# Shaping a minibinder against 5-hydroxyisourate hydrolase

The binder covers a patch of bacterial 5-hydroxyisourate hydrolase where strands offer leucine side chains and exposed backbone, while nearby loops add a tyrosine and charged groups. The binder itself is a helical protein of 65 residues.

Target sequence: MTSGFLTTHVLDTAKGLPAEGIEIVLFRVNGDSREKIATAVTNDDGRTDTPILPAGDFATGTYELIFYAGDYLRRTGQVTVEPLFLDQIPIRFGINEAEIHYHVPLLLSPYSYSTYRGS

Starting binder sequence: SSEEDEELLEFLRHMKRFIREAVDNGDNEAVRQLYNNVQQRLKAHPSDSPEVAKIAAEIKELVNQ

The predicted pose of the binder on its target:
């Protein structure tokens, strides 16, 4: 059992609000395939209620988060013309330390996003 | 316009809260990324509002502490 864990946070930087109600799917990547290992929906603070990958399940490896930003951008009236420029946003990253906290947030607007390793 | 200024003020208030949280957590990368977003929004939507200037200065102070 490792003590590390993975969290995320979605901020709507166009409106200056936490992005509530975004579906997030976490995959473990194995070569050319990936395995879905978790899902979550952001709460009213733009976070998940529990870590998307909790300490008991945390391991080193290659991961991918998919943020279903398009449904949020449609629901909040920020975009109207299909296909959306940003819809599903995949972020692939590596975890190489099993005993620390990884934080991988998303700063989201209709035509731009950024991610970074936070804390 | 006063509508654009109110939207900008609301944005800056929320960003100030996010930046304060990041500073309190010692999350220097989050502070940098959030402040970059603030600076880009201010550049895109210049305002003569004293209220905008005041909160922008407060954010800058948070970032620089």
């Amino acid at each position: 059992m490792t003590s590390g864990f993975l969290t995320t946070h979605v901020l709507d930087t166009a409106k200056g609000l936490p992005a509530e109600g975004i579906e997030i799917v976490l995959f473990r990547v194995n070569g050319d395939s990936r395995e879905k290992i978790a899902t979550a929906v952001t709460n009213d603070d733009g976070r998940t209620d529990t870590p998307i990958l909790p300490a008991g399940d945390f391991a080193t490896g290659t991961y991918e988060l998919i943020f279903y930003a398009g449904d949020y951008l449609r629901r909040t009236g920020q975009v109207t013309v299909e296909p959306l420029f940003l819809d599903q946003i995949p972020i692939r990253f590596g975890i190489n330390e099993a005993e620390i906290h990884y934080h991988v947030p998303l700063l989201l607007s209709p035509y731009s996003y950024s991610t970074y390793r936070g804390s | 316009s006063s509508e654009e200024d109110e939207e900008l003020l609301e944005f800056l208030r929320h960003m100030k809260r996010f930046i304060r949280e990041a500073v309190d957590n010692g999350d220097n990368e989050a502070v940098r990324q959030l402040y970059n977003n603030v600076q880009q929004r201010l550049k895109a939507h210049p305002s003569d509002s004293p209220e905008v200037a005041k909160i922008a200065a407060e954010i800058k102070e948070l970032v620089n502490q």

Nothing here is measured: all structures and outcomes are computed predictions. Each variant is made from the reference, the best design so far, and compared with it. Replacements are always in the binder and carry forward only when a variant becomes the reference.

## Around the target's G16 strand and Y116 loop

Q: H14, in helix 1, lies against target G16 and L17 and hydrogen-bonds to the G16 backbone. Is the H14Q variant predicted to bind worse?

A: No, about equally, and the reference stays. Glutamine still touches G16 but loses the hydrogen bond and the L17 contact, suggesting that neither is essential here.

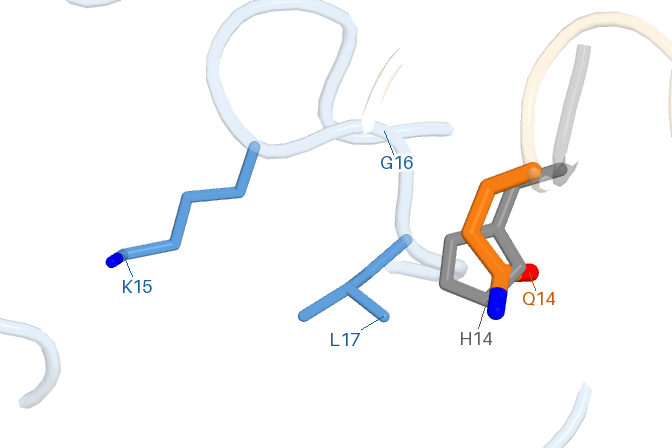
H14Q beside target K15, G16 and L17, with the old side chain gray, the new one orange and target residues blue. Here and below, any dashes link polar atoms that lie close in one sampled model; the text counts only contacts that most of the models share.

Q: A30, in helix 2, rests against target Y116. How does A30G stack up against the reference on predicted binding?

A: Ahead of it, so A30G is kept. Glycine hardly reaches Y116. Removing the methyl group may give the tyrosine ring room to settle against the helix.

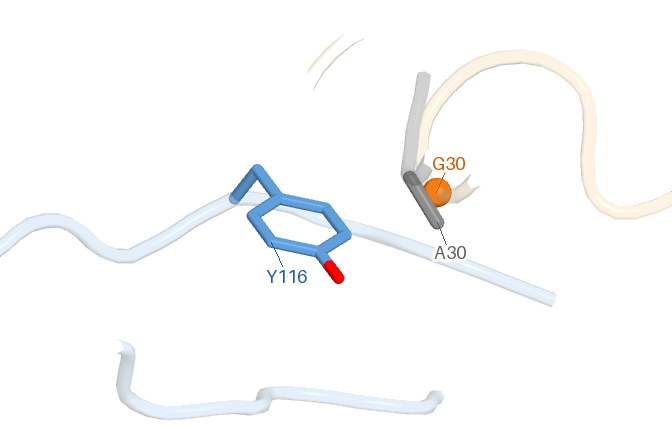
A30G beside target Y116.

Q: E21 in helix 1 pairs with target R47 near D45, and loop residue D27 touches target G118 and S119, bonding to the latter's backbone. In helix 2, E29 meets target Y116 and N37 meets target T13. Do E21R, D27N, E29R and N37G together damage binding?

A: They do; predicted binding suffers greatly, and the variant cannot be placed reliably on the target. Arginine at position 21 might repel R47, but no single replacement can be blamed.

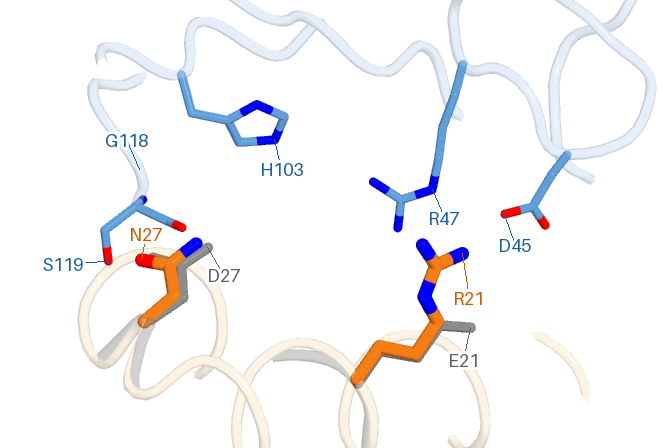
D27N and E21R laid onto the reference pose, near target D45, R47, H103, G118 and S119.

Q: In helix 1, E10 has no lasting target contact and R17 forms a salt bridge with target D45, while E29 in helix 2 touches target Y116. What consequence do E10P, R17M and E29K have?

A: Predicted binding becomes much weaker, with no dependable arrangement of the complex. Proline may disrupt the helix, and methionine cannot form the salt bridge, though the effects are not separated.

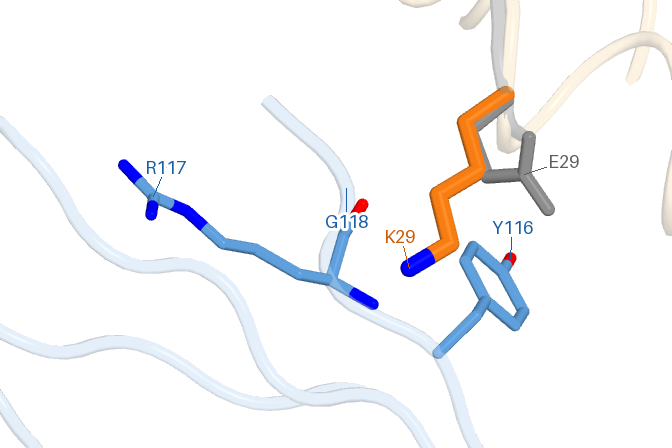
E29K laid onto the reference pose, near target Y116, R117 and G118.

Q: Q33, in helix 2, leans on target Y116. Is the Q33L variant expected to bind worse?

A: No, better, and it becomes the reference. Leucine reaches target L107 as well as Y116, probably suiting this greasy patch better than a polar amide. Elsewhere, binder F11 meets target K15, and binder D27 touches and hydrogen-bonds to Y116.

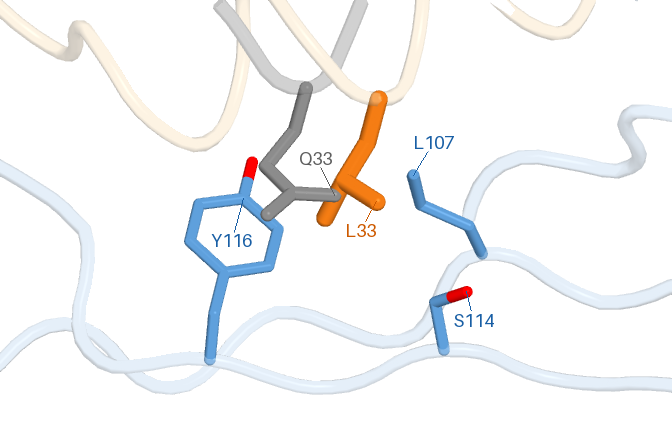
Q33L among target L107, S114 and Y116.

Q: E29, early in helix 2, also contacts target Y116. How does E29T compare with the reference?

A: It comes out ahead in predicted binding and is kept. Threonine still touches Y116, so the contacts do not explain the gain. A small, uncharged side chain may be easier to bury beside the ring.

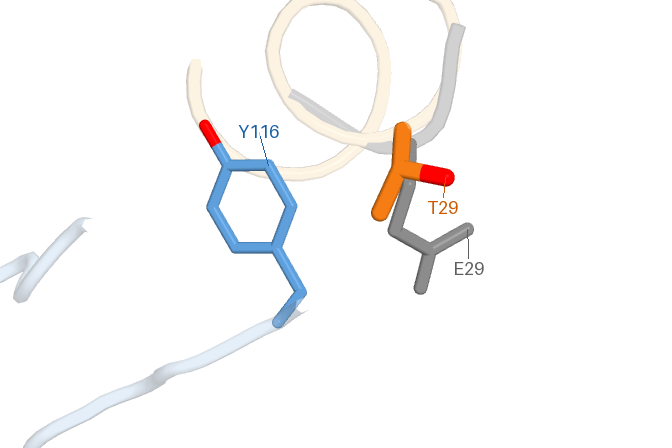
E29T beside target Y116.

## The polar rim and the hydrophobic center

Q: E21, in helix 1, only grazes target R47 in the current reference. Does E21Y damage binding?

A: It does; modelled binding suffers badly. Tyrosine lies against R47 and hydrogen-bonds to it, while binder F11 loses target K15. The new contacts probably cannot replace a negative charge near the arginine.

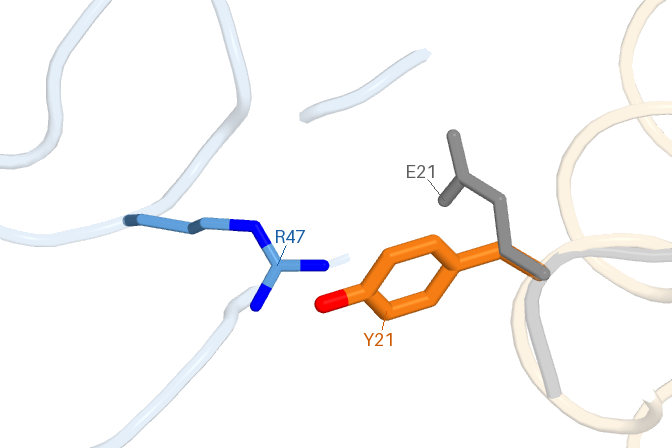
E21Y beside target R47.

Q: N25, late in helix 1, makes only glancing contact with target S119. What consequence does N25S have?

A: Predicted binding becomes weaker, so asparagine stays. Serine brushes S119 just as lightly, leaving the loss unexplained by contacts.

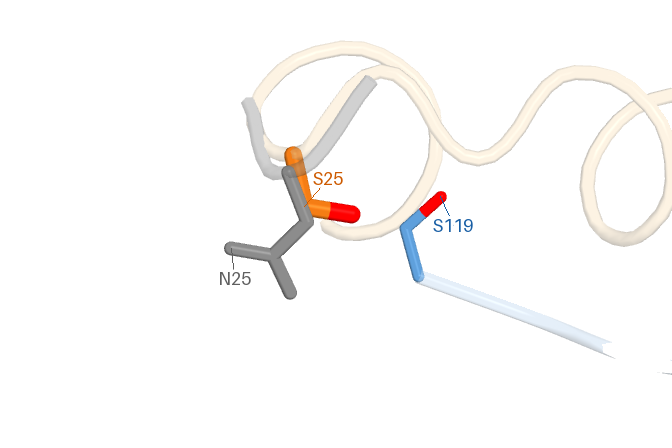
N25S beside target S119.

Q: F18, in helix 1, covers target L11, G16, L17 and P18. Is the F18W variant predicted to bind worse?

A: Yes, far worse. Tryptophan keeps L11, L17 and P18 but loses G16. Binder F11 leaves target K15, and binder D27 trades its hold on target Y116 for contact with G118. Among these particular neighbors, the larger ring may shift the whole binder.

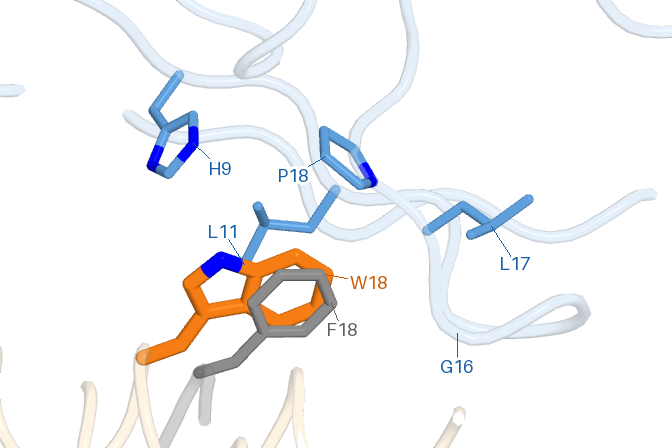
F18W among target H9, L11, G16, L17 and P18.

Q: R41, in helix 2, hydrogen-bonds to the backbone of target A14. How does R41E stack up against the reference?

A: Behind it in predicted binding. Glutamate scarcely meets A14 and the bond is gone, plausibly because it is shorter than arginine and cannot donate a hydrogen bond to a backbone carbonyl.

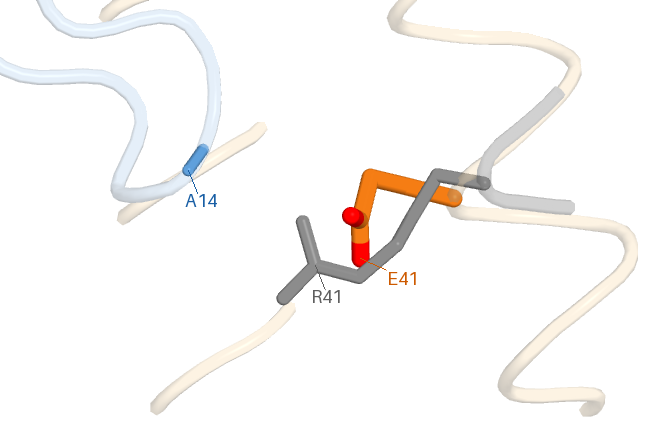
R41E beside target A14.

## The binder's helices and connecting loop

Q: H14 bonds to the target's G16 backbone and touches G16 and L17. In helix 2, G30 skims target Y116, L33 contacts target L107 and Y116, and N37 hydrogen-bonds to target T13. Do H14Y, G30L, L33S and N37H damage binding?

A: They do; predicted binding suffers severely, and no trustworthy placement emerges. Leucine may crowd Y116 and serine may give up hydrophobic contact, but any of the replacements could contribute.

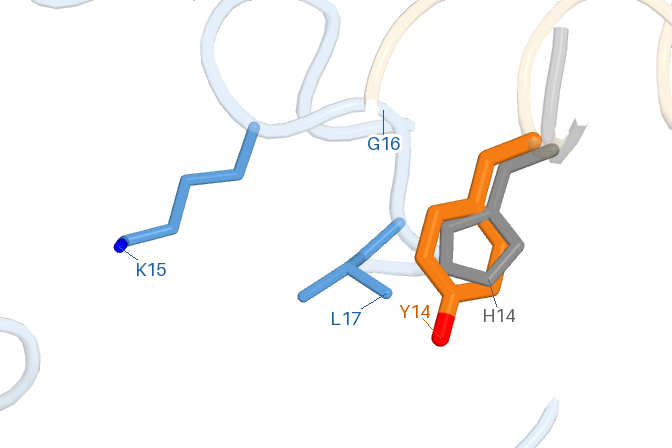
H14Y near target K15, G16 and L17.

Q: H14 holds the target's G16 backbone, F18 covers target L11 and G16 through P18, and D27 hydrogen-bonds to target Y116. What consequence do H14N, F18V and D27E have?

A: Predicted binding becomes stronger, and all are carried forward. N14 bonds to the target's K15 backbone while touching G16 and L17, V18 keeps only L11, and E27 reaches the backbone of target S119. Binder M15 and L34 gain target G16 and L11, respectively. The helices may settle differently around the smaller valine, but the credit belongs to the set.

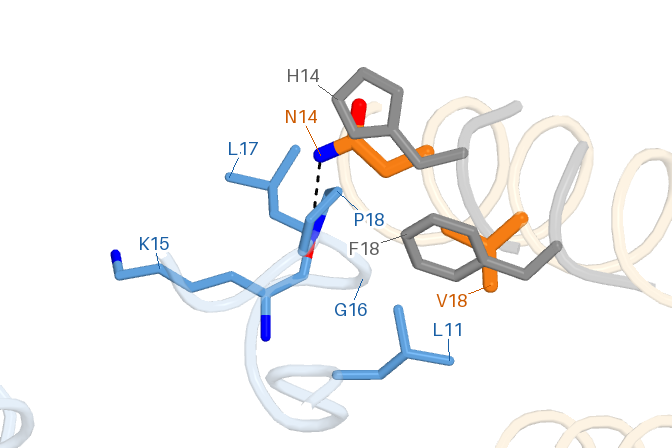
H14N and F18V near target L11, K15, G16, L17 and P18.

Q: N25 now sits just within reach of target R47. Is the N25K variant expected to bind worse?

A: Yes, worse. Lysine puts a positive charge near R47, and repulsion is a likely cause. Binder E27 gains hydrogen bonds to target Y116 and S119, and binder L33 reaches target S114, but binder L34 loses target L11.

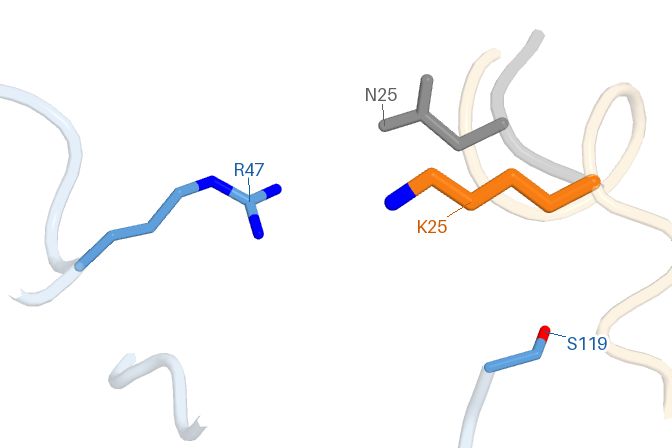
N25K near target R47 and S119.

Q: In helix 1, E10 has no stable partner, M15 touches target G16 and V18 touches target L11, while N37 in helix 2 meets target T13. How does a variant with E10R, M15F, V18W and N37A compare with the reference?

A: It is ahead in predicted binding and becomes the reference. R10 bonds to the target's K15 backbone and lies along L17, F15 covers T13 and G16, and W18 spans target L11, G16, L17 and P18. A37 has no lasting contact. Binder N14 moves its bond to the G16 backbone, R17 pairs with target D45, E27 bonds to target Y116, and F11 loses target A14.

Tryptophan at position 18 fares badly as a lone replacement for phenylalanine, so its effect may depend on its neighbors. Its own contribution here is not isolated.

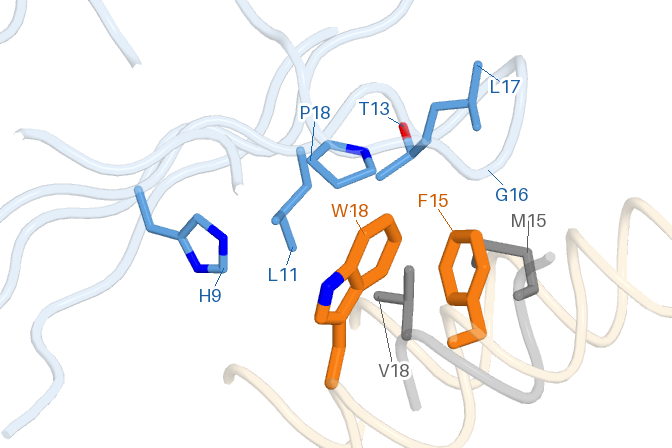
V18W and M15F among target H9, L11, T13, G16, L17 and P18.

## Facing the target's loops

Q: R17 and E21 form salt bridges with target D45 and R47. E27 touches target Y116 and G118 and bonds to Y116 and the S119 backbone. Do R17N, E21Y and E27L damage binding?

A: They do; computed binding suffers heavily. N17 and Y21 find no steady partners, and L27 retains only G118. Losing the charge pairs and hydrogen bonds is the likely cause, consistent with the result for E21Y alone.

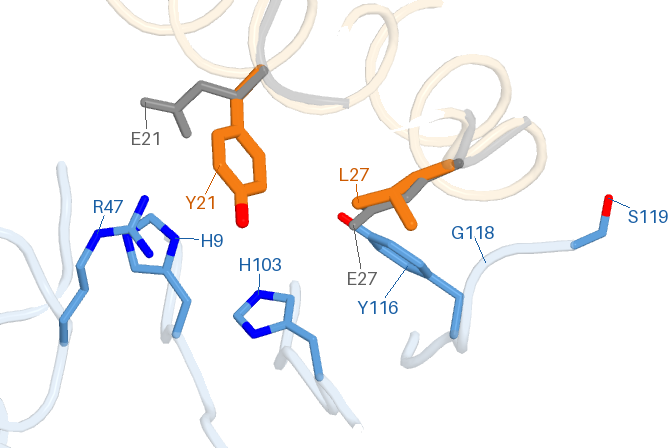
E27L and E21Y near target H9, R47, H103, Y116, G118 and S119.

Q: F15, in helix 1, lies over target T13 and G16. What consequence does F15I have?

A: Predicted binding becomes weaker. Isoleucine loses T13 and only brushes G16, although binder L33 regains target Y116. The shorter, branched side chain probably cannot cover the surface that a flat ring does.

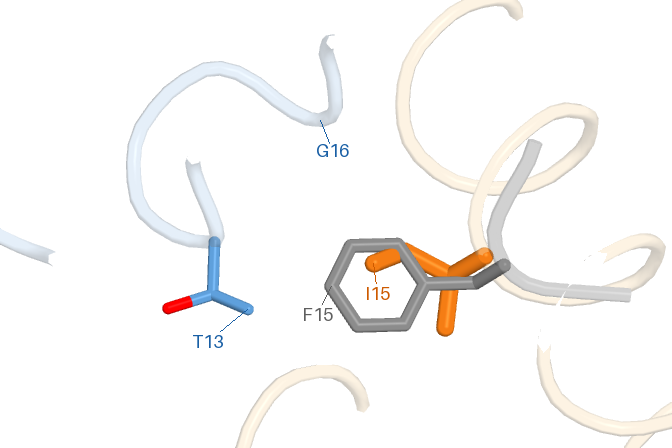
F15I beside target T13 and G16.

Q: G30, in helix 2, has only faint contact with target Y116. Is the G30I variant predicted to bind worse?

A: Yes, much worse. Isoleucine presses against Y116, but binder E27 and T29 lose their contacts with that ring. New bonds from binder R10 to the target's G16 backbone and from E27 to target S119 do not compensate. Together with A30G, this suggests that the tyrosine needs open space here.

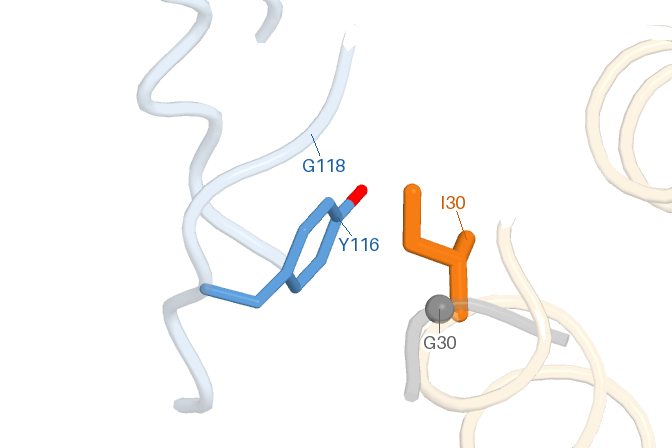
G30I beside target Y116 and G118.

Q: L33, in helix 2, nestles against target L107 and S114. How does L33F stack up against the reference?

A: Behind it in predicted binding. Phenylalanine keeps S114 but exchanges L107 for target Y116. Binder F15 and W18 lose target G16 and F11 shifts from target K15 to T13, while W18 gains target H9 and R41 bonds to the target's A14 backbone. The ring may be too bulky for leucine's place, nudging the helices aside.

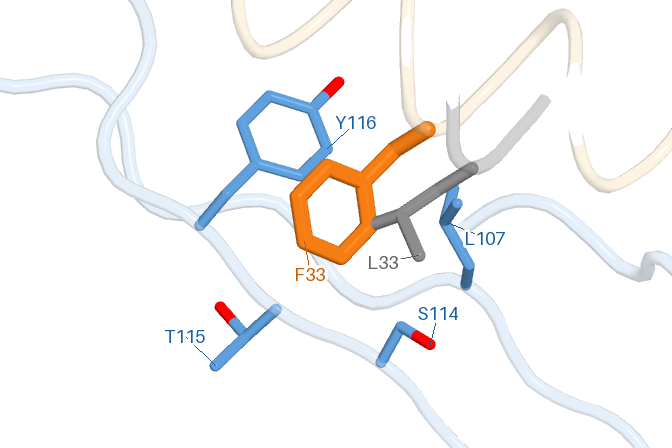
L33F among target L107, S114, T115 and Y116.

## The whole interface

The best design carries E10R, H14N, M15F, F18W, D27E, E29T, A30G, Q33L and N37A relative to the start, and is predicted to bind far better.

Final binder sequence: SSEEDEELLRFLRNFKRWIREAVDNGENTGVRLLYNAVQQRLKAHPSDSPEVAKIAAEIKELVNQ

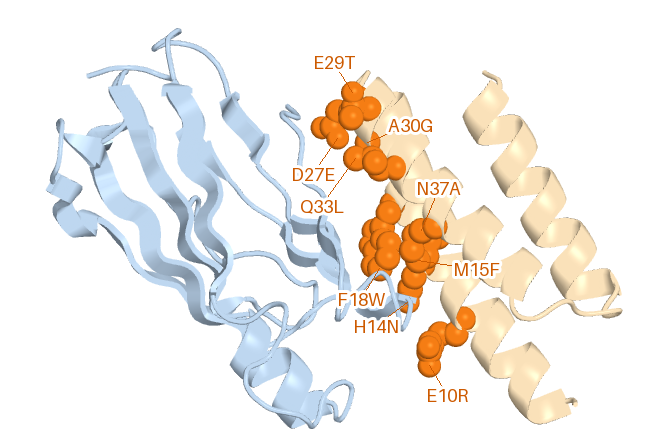
The final complex, with the target pale blue, the binder pale orange and side chains that differ from the start as orange spheres.

The predictions favor a hydrophobic face on helix 1, with F11, F15 and W18 covering the target between L11 and P18, while binder R10 and N14 hydrogen-bond to its backbone. Phenylalanine is preferred over isoleucine at position 15, whereas the best size at position 18 appears to depend on its surroundings. Complementary charges line the rim, with binder R17 opposite target D45 and binder E21 opposite target R47.

Around target Y116, the favored binder has a hydrogen-bonding glutamate at position 27, threonine at 29 and glycine at 30, followed by leucines at 33 and 34 against target L107.

The predictions argue against bulk at position 30, phenylalanine at 33, serine or lysine at 25, loss of the acid at 21 and charge reversal at 41. They also caution against judging a replacement by its own new contacts, since its neighbors may lose theirs.